Nanobody substitutions against a DUF86 protein

A tyrosine on one of the target's helices sits at the centre of this site, with hydrophobic side chains beside it and charged ones farther out. The target is a DUF86-containing protein from a mine drainage metagenome, possibly just one domain of it, and the binder is a nanobody. All structures and changes in binding here are predictions, not measurements.

Target sequence: MTTESERDARRIDDMLDVLRDLREHLRIGWEAFSRDRDTQKIVAYDLMILGEAAGKLSKRTQKANPSIPWDDIVEYRNDLIHEYQRIDLEGTWDFVTQKLPALERRLRRARVAPTRPD

Starting nanobody: DVQLVESGGGLVQPGGSLRLSCAASESDLSDYVMAWYRQGPGEQRELVAVILSDGSAFYADSVKGRFTISRDNAKNMVYLLMSNLRPEDTAVYYCNRGRSSPWGQGTQVTVSS

Computed backbone of the complex, before any changes:
Amino acid sequence: MTTESERDARRIDDMLDVLRDLREHLRIGWEAFSRDRDTQKIVAYDLMILGEAAGKLSKRTQKANPSIPWDDIVEYRNDLIHEYQRIDLEGTWDFVTQKLPALERRLRRARVAPTRPD
Amino acid sequence: DVQLVESGGGLVQPGGSLRLSCAASESDLSDYVMAWYRQGPGEQRELVAVILSDGSAFYADSVKGRFTISRDNAKNMVYLLMSNLRPEDTAVYYCNRGRSSPWGQGTQVTVSS
């Protein structure tokens, strides 16, 4: 039996895994990222997972973690990758490099003490 | 953790077709991004196709137009229909849920005359 709390925890873990993968792929720097279509497709896939996980979290878990911009994550993912082959590379780079550290910290806090929960 | 089981592989001649299946033993797949990967001899595992929870699908350039990813939520299944197969499609094929699921054993596809 899988509870809403357990499903939310798994989705947060998925988001954390995605953020780690994004950080690793962006370590190559802007110049390398902008020229490597294979890396760009992996990043696009990561953003699809991030947006799906954020959008599928229960409203209870979202409300318990109001410092995380849930709607913005879903909308920004849609804005950046609404066609897989035409990713806005500069926008993706800026969003991830500017937002990722804070988002990762906040998701880790949400994971340790979700909607208290049991 | 979810356990994913791939099936449907086999030996096929060039130009042939196969349909791969992905099933989960205990978890509902319908609300997740699902993907197929493949790993050829001596190669790294590569992303082949992605399907979102709403059914939108995306493909690697090497398979676009030849492969179709689909899902049947009533059966809790994800499929990869492979058409016009080529020897370079020879690989072990794996499905995965949201990058976080453990890799299964995969299913071997061999395209050879």
């Amino acid at each position: 039996m899988t509870t809403e709390s357990e499903r939310d925890a798994r989705r947060i873990d998925d988001m954390l895994d995605v953020l780690r993968d994004l950080r690793e792929h962006l370590r190559i720097g802007w110049e390398a990222f902008s020229r490597d279509r294979d890396t760009q497709k992996i990043v696009a896939y990561d953003l699809m997972i991030l947006g799906e996980a954020a959008g599928k979290l229960s409203k209870r878990t979202q409300k318990a973690n109001p410092s995380i911009p849930w709607d913005d994550i879903v909308e920004y993912r849609n804005d950046l990758i609404h066609e897989y082959q035409r990713i806005d590379l500069e926008g993706t780079w800026d969003f991830v490099t500017q937002k990722l550290p804070a988002l990762e910290r906040r998701l880790r806090r949400a994971r340790v003490a979700p909607t208290r929960p049991d | 953790d979810v356990q994913l089981v791939e099936s449907g592989g086999g030996l096929v001649q060039p130009g042939g077709s196969l349909r791969l299946s992905c099933a989960a033993s205990e978890s509902d797949l319908s609300d997740y991004v699902m993907a197929w990967y493949r790993q050829g001899p001596g190669e790294q595992r590569e992303l082949v196709a992605v399907i979102l929870s709403d059914g939108s699908a995306f493909y690697a350039d090497s398979v676009k137009g030849r492969f179709t990813i689909s899902r049947d939520n009533a059966k809790n299944m994800v499929y990869l229909l492979m058409s016009n197969l080529r020897p370079e499609d020879t690989a072990v094929y794996y499905c995965n849920r949201g990058r976080s699921s453990p890799w299964g054993q995969g299913t071997q596809v061999t395209v050879s005359s």

Numbering is sequential along each chain and follows no antibody scheme. Every substitution is in the binder, and each variant is built on and compared with the current lead, initially the starting nanobody.

F58V shrinks a CDR2 phenylalanine that rests against the target's Met48 and Tyr84. The variant probably binds better, by prediction, and becomes the current lead. Valine keeps those contacts, while binder Asp54 gains a salt bridge to target Arg77 and binder Lys64 meets target Gln85. The smaller side chain may let CDR2 settle closer.

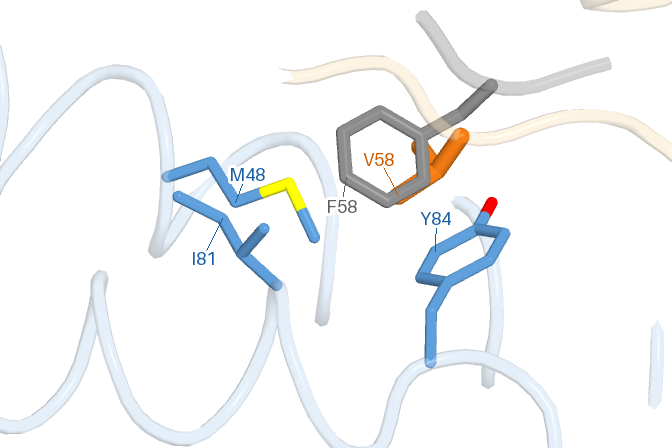
F58V beside target Met48, Ile81 and Tyr84, with the old side chain gray, the new one orange and target residues blue. Dashes in these pictures mark polar contacts in a single prediction; the discussion ignores those that don't recur across predictions.

S53N replaces a CDR2 serine that hydrogen bonds to target Glu52 through its side chain and backbone. The expectation is that it weakens binding. Only the backbone bond survives, suggesting that a short hydroxyl meets this carboxylate more easily than a longer amide.

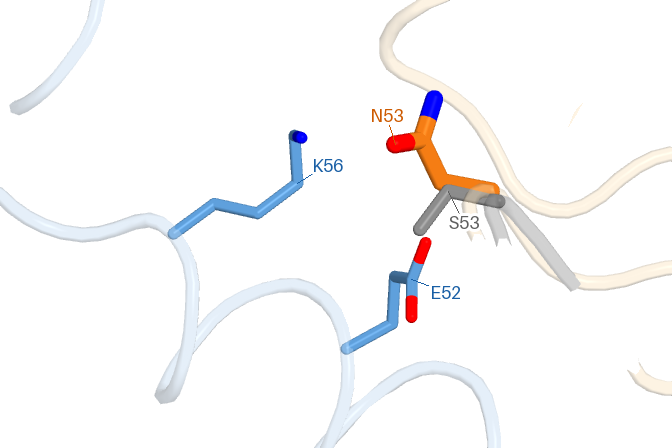
S53N with target Glu52 and Lys56.

A35P changes a CDR1 alanine lying against the target's central tyrosine, Tyr45. It pushes predicted binding downward. Proline still touches the ring, but binder Arg99 trades target Ile49 for Val18, and binder Lys64 leaves target Gln85. Proline lacks a backbone NH and may distort the strand.

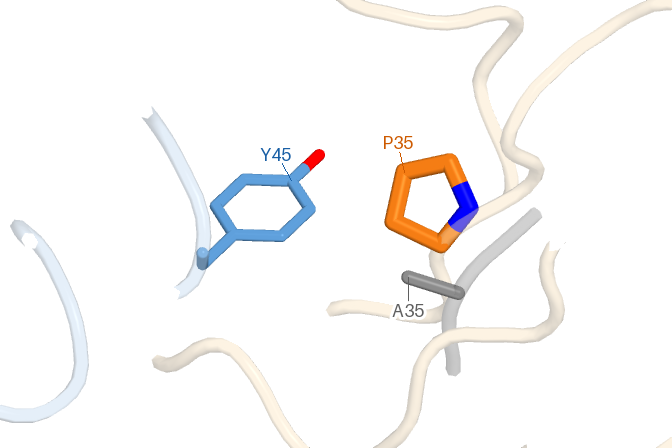
A35P against target Tyr45.

D54T removes the CDR2 carboxylate paired with target Arg77. The variant is predicted to bind worse. The model cannot place it reliably, so its contacts are unknown, but neutral threonine cannot form a salt bridge.

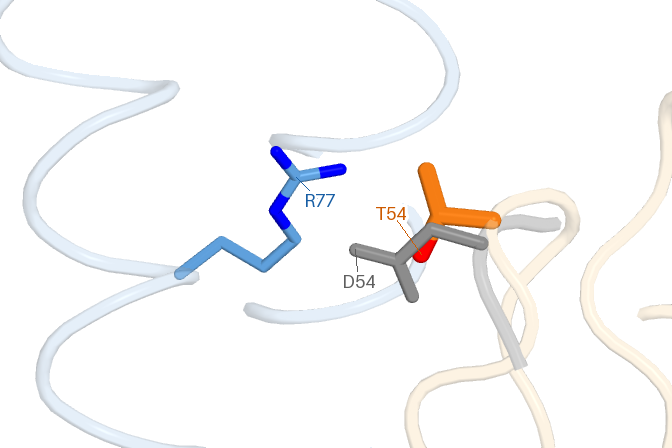
D54T near target Arg77.

D31S and S53Y come together. Binder Asp31, in CDR1, forms salt bridges with target Arg11 and Lys56, and binder Ser53 bonds to target Glu52. The pair is expected to weaken binding greatly. No dependable arrangement emerges, and the lost charge, the added bulk or both could be responsible.

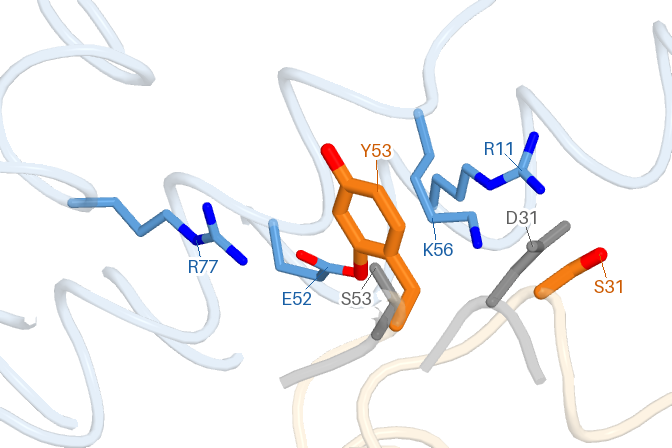
D31S and S53Y among target Arg11, Glu52, Lys56 and Arg77.

G98N adds a side chain to a CDR3 glycine that only grazes target Tyr45 and Ile49. It moves predicted binding upward and joins the current lead. The asparagine hydrogen bonds to target Asp14, while binder Asp31 and Tyr32 engage target Arg10. The gain may come from this wider polar network.

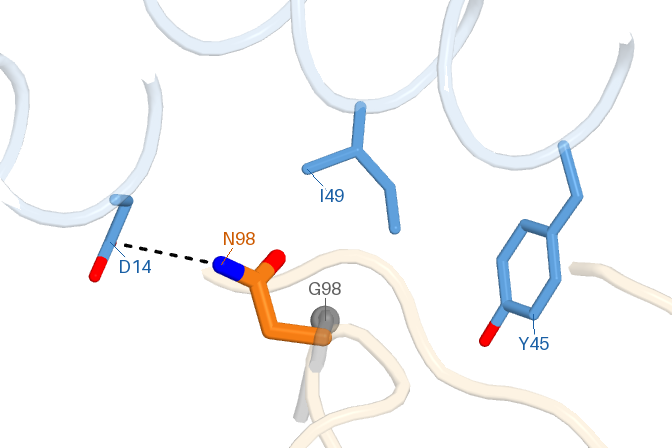
G98N with target Asp14, Tyr45 and Ile49.

V33I enlarges a CDR1 valine nestled against target Tyr45, Ile49 and Glu52. Modelled binding is worse. Isoleucine keeps the same neighbours, but the binder's framework Tyr37 loses target Tyr45. In this setting, the extra carbon may nudge the surfaces apart.

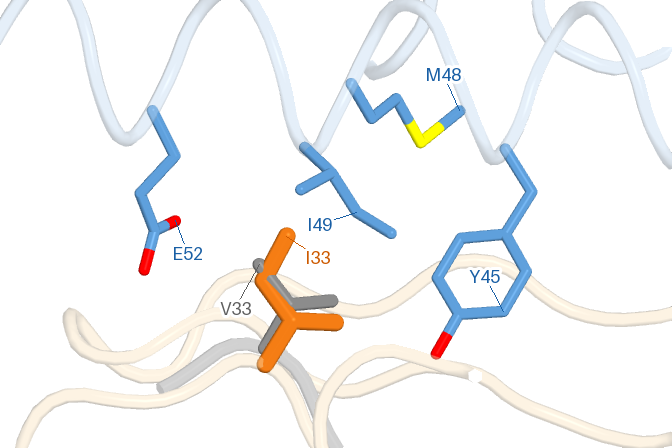
V33I among target Tyr45, Met48, Ile49 and Glu52.

V33Y puts a ring at that same position, alongside N96V at a CDR3 asparagine that brushes target Tyr45. The prediction is that they weaken binding severely. The complex is too uncertain to read. Crowding by the new tyrosine is plausible, but the two effects cannot be separated.

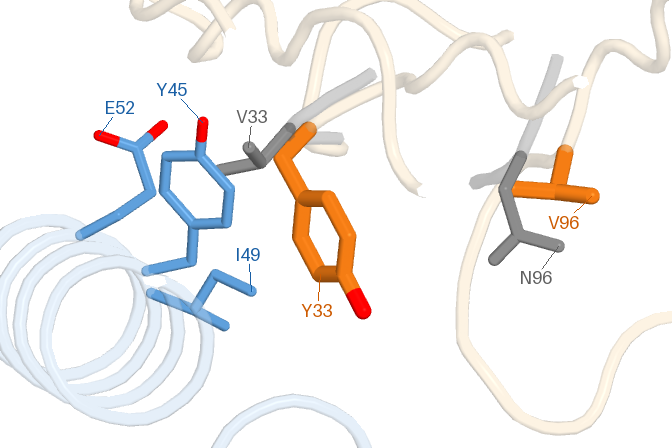
V33Y and N96V near target Tyr45, Ile49 and Glu52.

A35M lengthens the alanine that meets target Tyr45. It sends predicted binding sharply downward. Methionine lies against target Ile49 instead, and binder Val33 also loses Tyr45. Target Arg10 loses its salt bridge with binder Asp31 and ends up near the like-charged binder Arg97. The space seems too shallow for a long side chain.

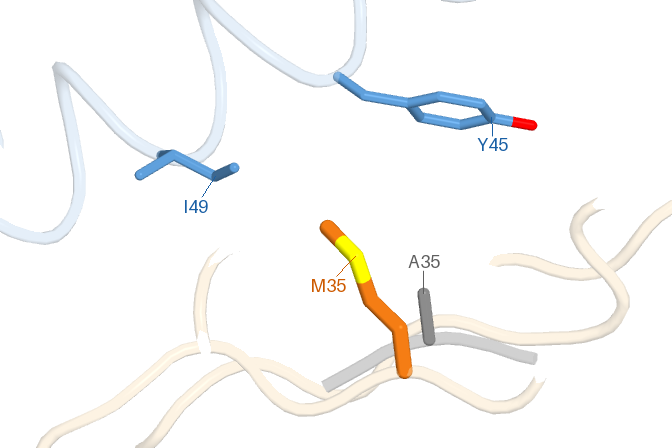
A35M with target Tyr45 and Ile49.

Y32F and S56G trim two side chains. Binder Tyr32 in CDR1 lies along target Arg10 and hydrogen bonds to it, while binder Ser56 in CDR2 touches target Ile81. This variant likely binds worse, according to the model. Phenylalanine keeps the packing without the hydrogen bond, and glycine makes no lasting contact. Either loss could matter.

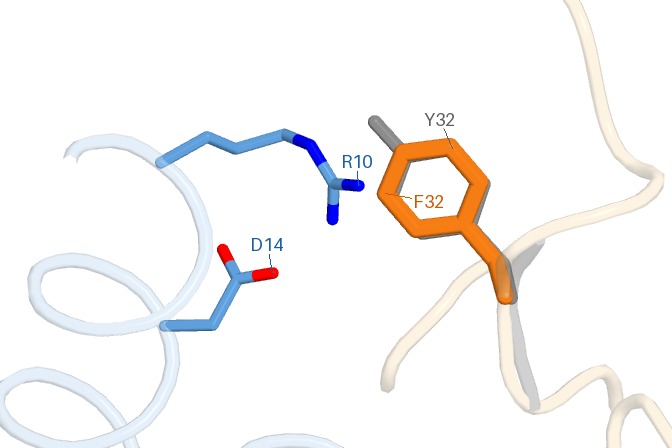
Y32F beside target Arg10 and Asp14.

D54N and R99L neutralize two charges. Binder Asp54 pairs with target Arg77, while binder Arg99 in CDR3 forms salt bridges with target Asp21 and Asp46 and lies against Tyr45 and Ile49. Together they are expected to weaken binding substantially. Asparagine finds no steady partner, leucine keeps only the Tyr45 and Ile49 packing, and binder Asp31 loses target Arg10. Leaving charged target groups unpaired is a likely cost.

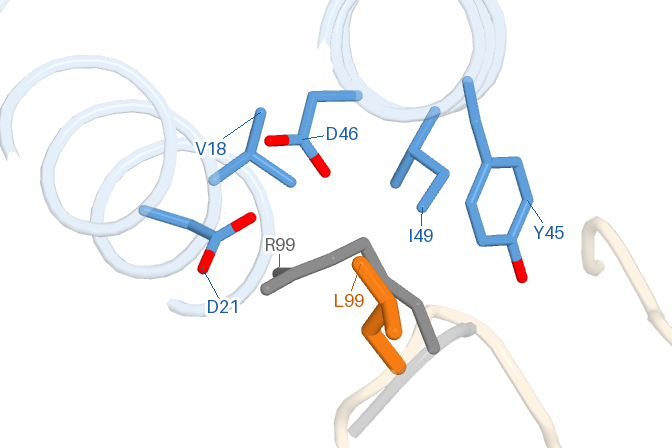
R99L among target Val18, Asp21, Tyr45, Asp46 and Ile49.

V33I returns with R99N, changing the valine against target Tyr45, Ile49 and Glu52 and the arginine paired with target Asp21 and Asp46. Predicted binding rises steeply, and both substitutions enter the current lead. Binder Asn99 hydrogen bonds to those aspartates and makes a backbone hydrogen bond with target Tyr45. Binder Ile33 now reaches target Met48, and the framework's Tyr37 and Leu47 gain target Ile42 and Lys41, respectively. Some packing is lost elsewhere, and binder Glu46 approaches the like-charged target Asp38. Since V33I alone was unfavorable, the gain seems to need R99N, alone or in partnership. A shorter side chain may permit a closer fit.

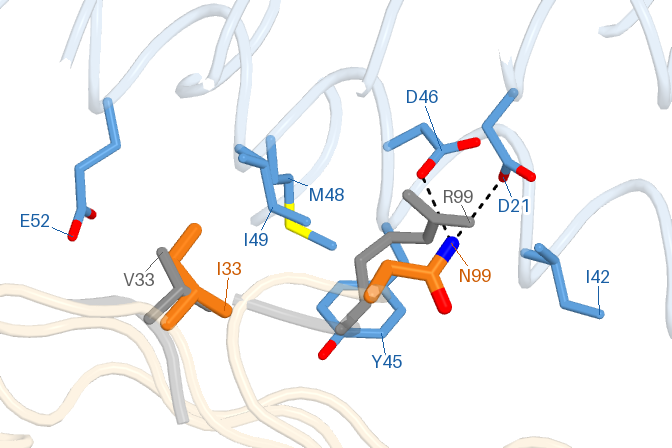
V33I and R99N with target Asp21, Tyr45, Asp46, Met48 and Ile49.

N98H and N99R alter neighbouring CDR3 residues. Binder Asn98 now only skims target Asp14, Tyr45 and Ile49, whereas Asn99 bonds to target Asp21, Tyr45 and Asp46. The variant is predicted to bind far worse and cannot be positioned with confidence. Both replacements are bulkier and may crowd the loop, though neither can be blamed alone.

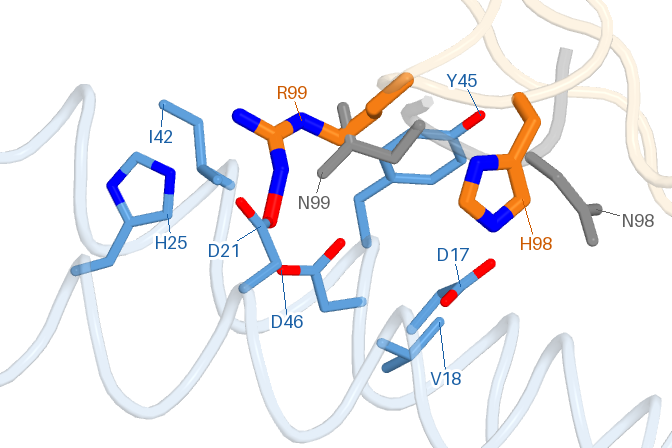
N98H and N99R near target Asp17, Asp21, Tyr45 and Asp46.

S53N is next combined with N99Y. Binder Ser53 now bonds to target Glu52 and Lys56, and binder Asn99 holds the same aspartates and tyrosine. The expectation is a large loss of binding. The modelled placement is unreliable. S53N was already unfavorable in an earlier lead, and a ring at binder position 99 may add crowding.

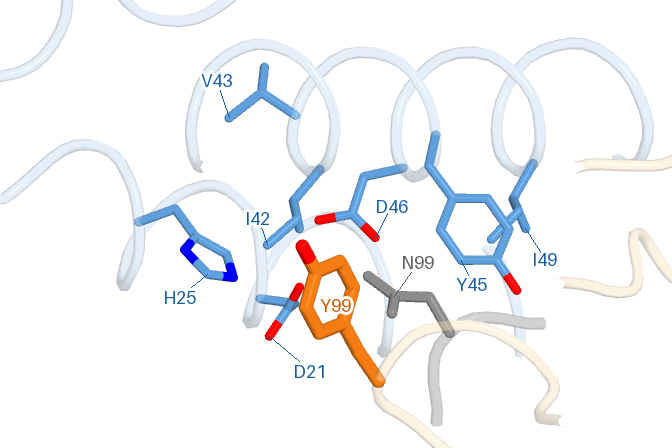
N99Y laid onto the earlier design's pose, near target Asp21, Tyr45 and Asp46.

N99Q adds one methylene to the amide that links target Asp21 and Asp46. It drives predicted binding far downward. Glutamine retains target Asp46 and Tyr45 but swaps Asp21 for the backbone of Ile42, and binder Tyr37 loses target Ile42 and Tyr45. With the chemistry otherwise the same, reach appears to be decisive.

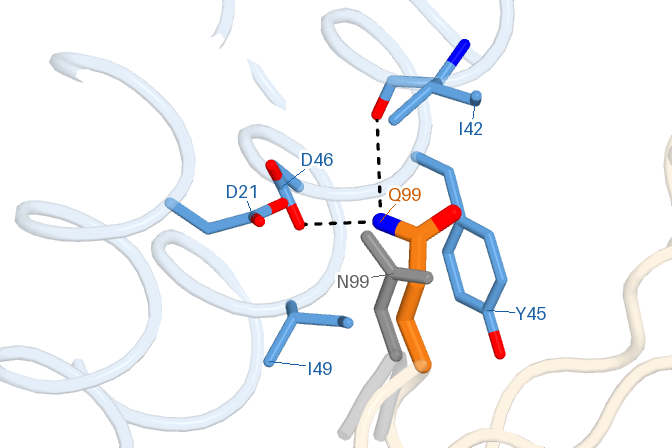
N99Q with target Asp21, Ile42, Tyr45 and Asp46.

D54E lengthens the binder's partner for target Arg77, while N96K replaces an asparagine that now hydrogen bonds to target Tyr45. The variant is computed to bind much worse. Glutamate keeps the salt bridge but comes near the like-charged target Glu52. Lysine hardly meets Tyr45, and binder Tyr37 and Leu47 lose target Tyr45 and Lys41, respectively. Charge repulsion and the missing hydrogen bond could each contribute.

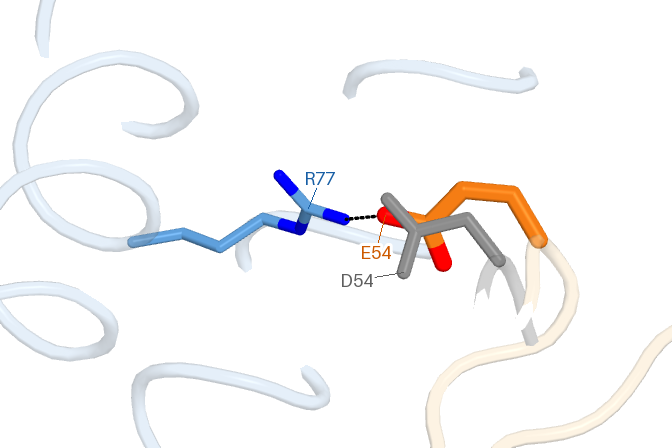
D54E beside target Arg77.

The best design overall carries V33I, F58V, G98N and R99N. It has a confidently modelled interface and is predicted to bind far better than the starting nanobody.

Final nanobody: DVQLVESGGGLVQPGGSLRLSCAASESDLSDYIMAWYRQGPGEQRELVAVILSDGSAVYADSVKGRFTISRDNAKNMVYLLMSNLRPEDTAVYYCNRNNSSPWGQGTQVTVSS

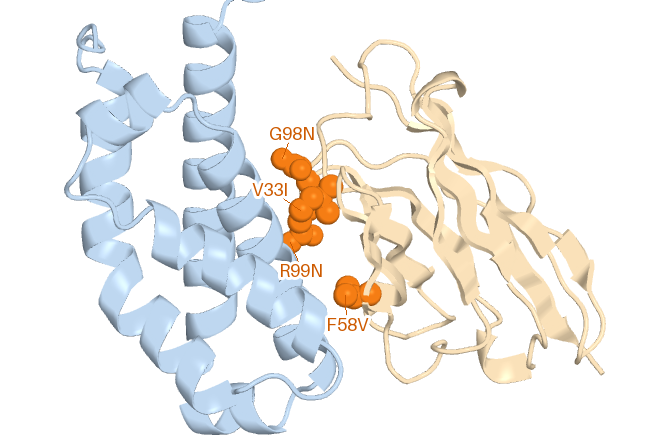
The final complex, with the target pale blue, the binder pale orange and side chains that differ from the start as orange spheres.

The predictions favor a close fit around target Tyr45, supplied by binder Ile33, Ala35, Tyr37, Leu47 and Val50, with a hydrogen bond from Asn96. Binder position 35 does best small, and isoleucine at 33 is favored only in company with Asn99. That short amide, spanning target Asp21 and Asp46, is the preferred side chain at 99. Asparagine also beats glycine at binder position 98, and valine beats phenylalanine at 58, near target Tyr84.

Around the rim, the predictions favor binder Asp31 facing target Arg10, Arg11 and Lys56, binder Tyr32 bonding to Arg10, binder Ser53 at target Glu52, and binder Asp54 at target Arg77. They disfavor proline or methionine at binder position 35, longer side chains at 53 or 99, and removing the charge at 54. Variants with a ring at 33, or without the polar groups at 31 and 32, also fare poorly, though those changes appear only in pairs.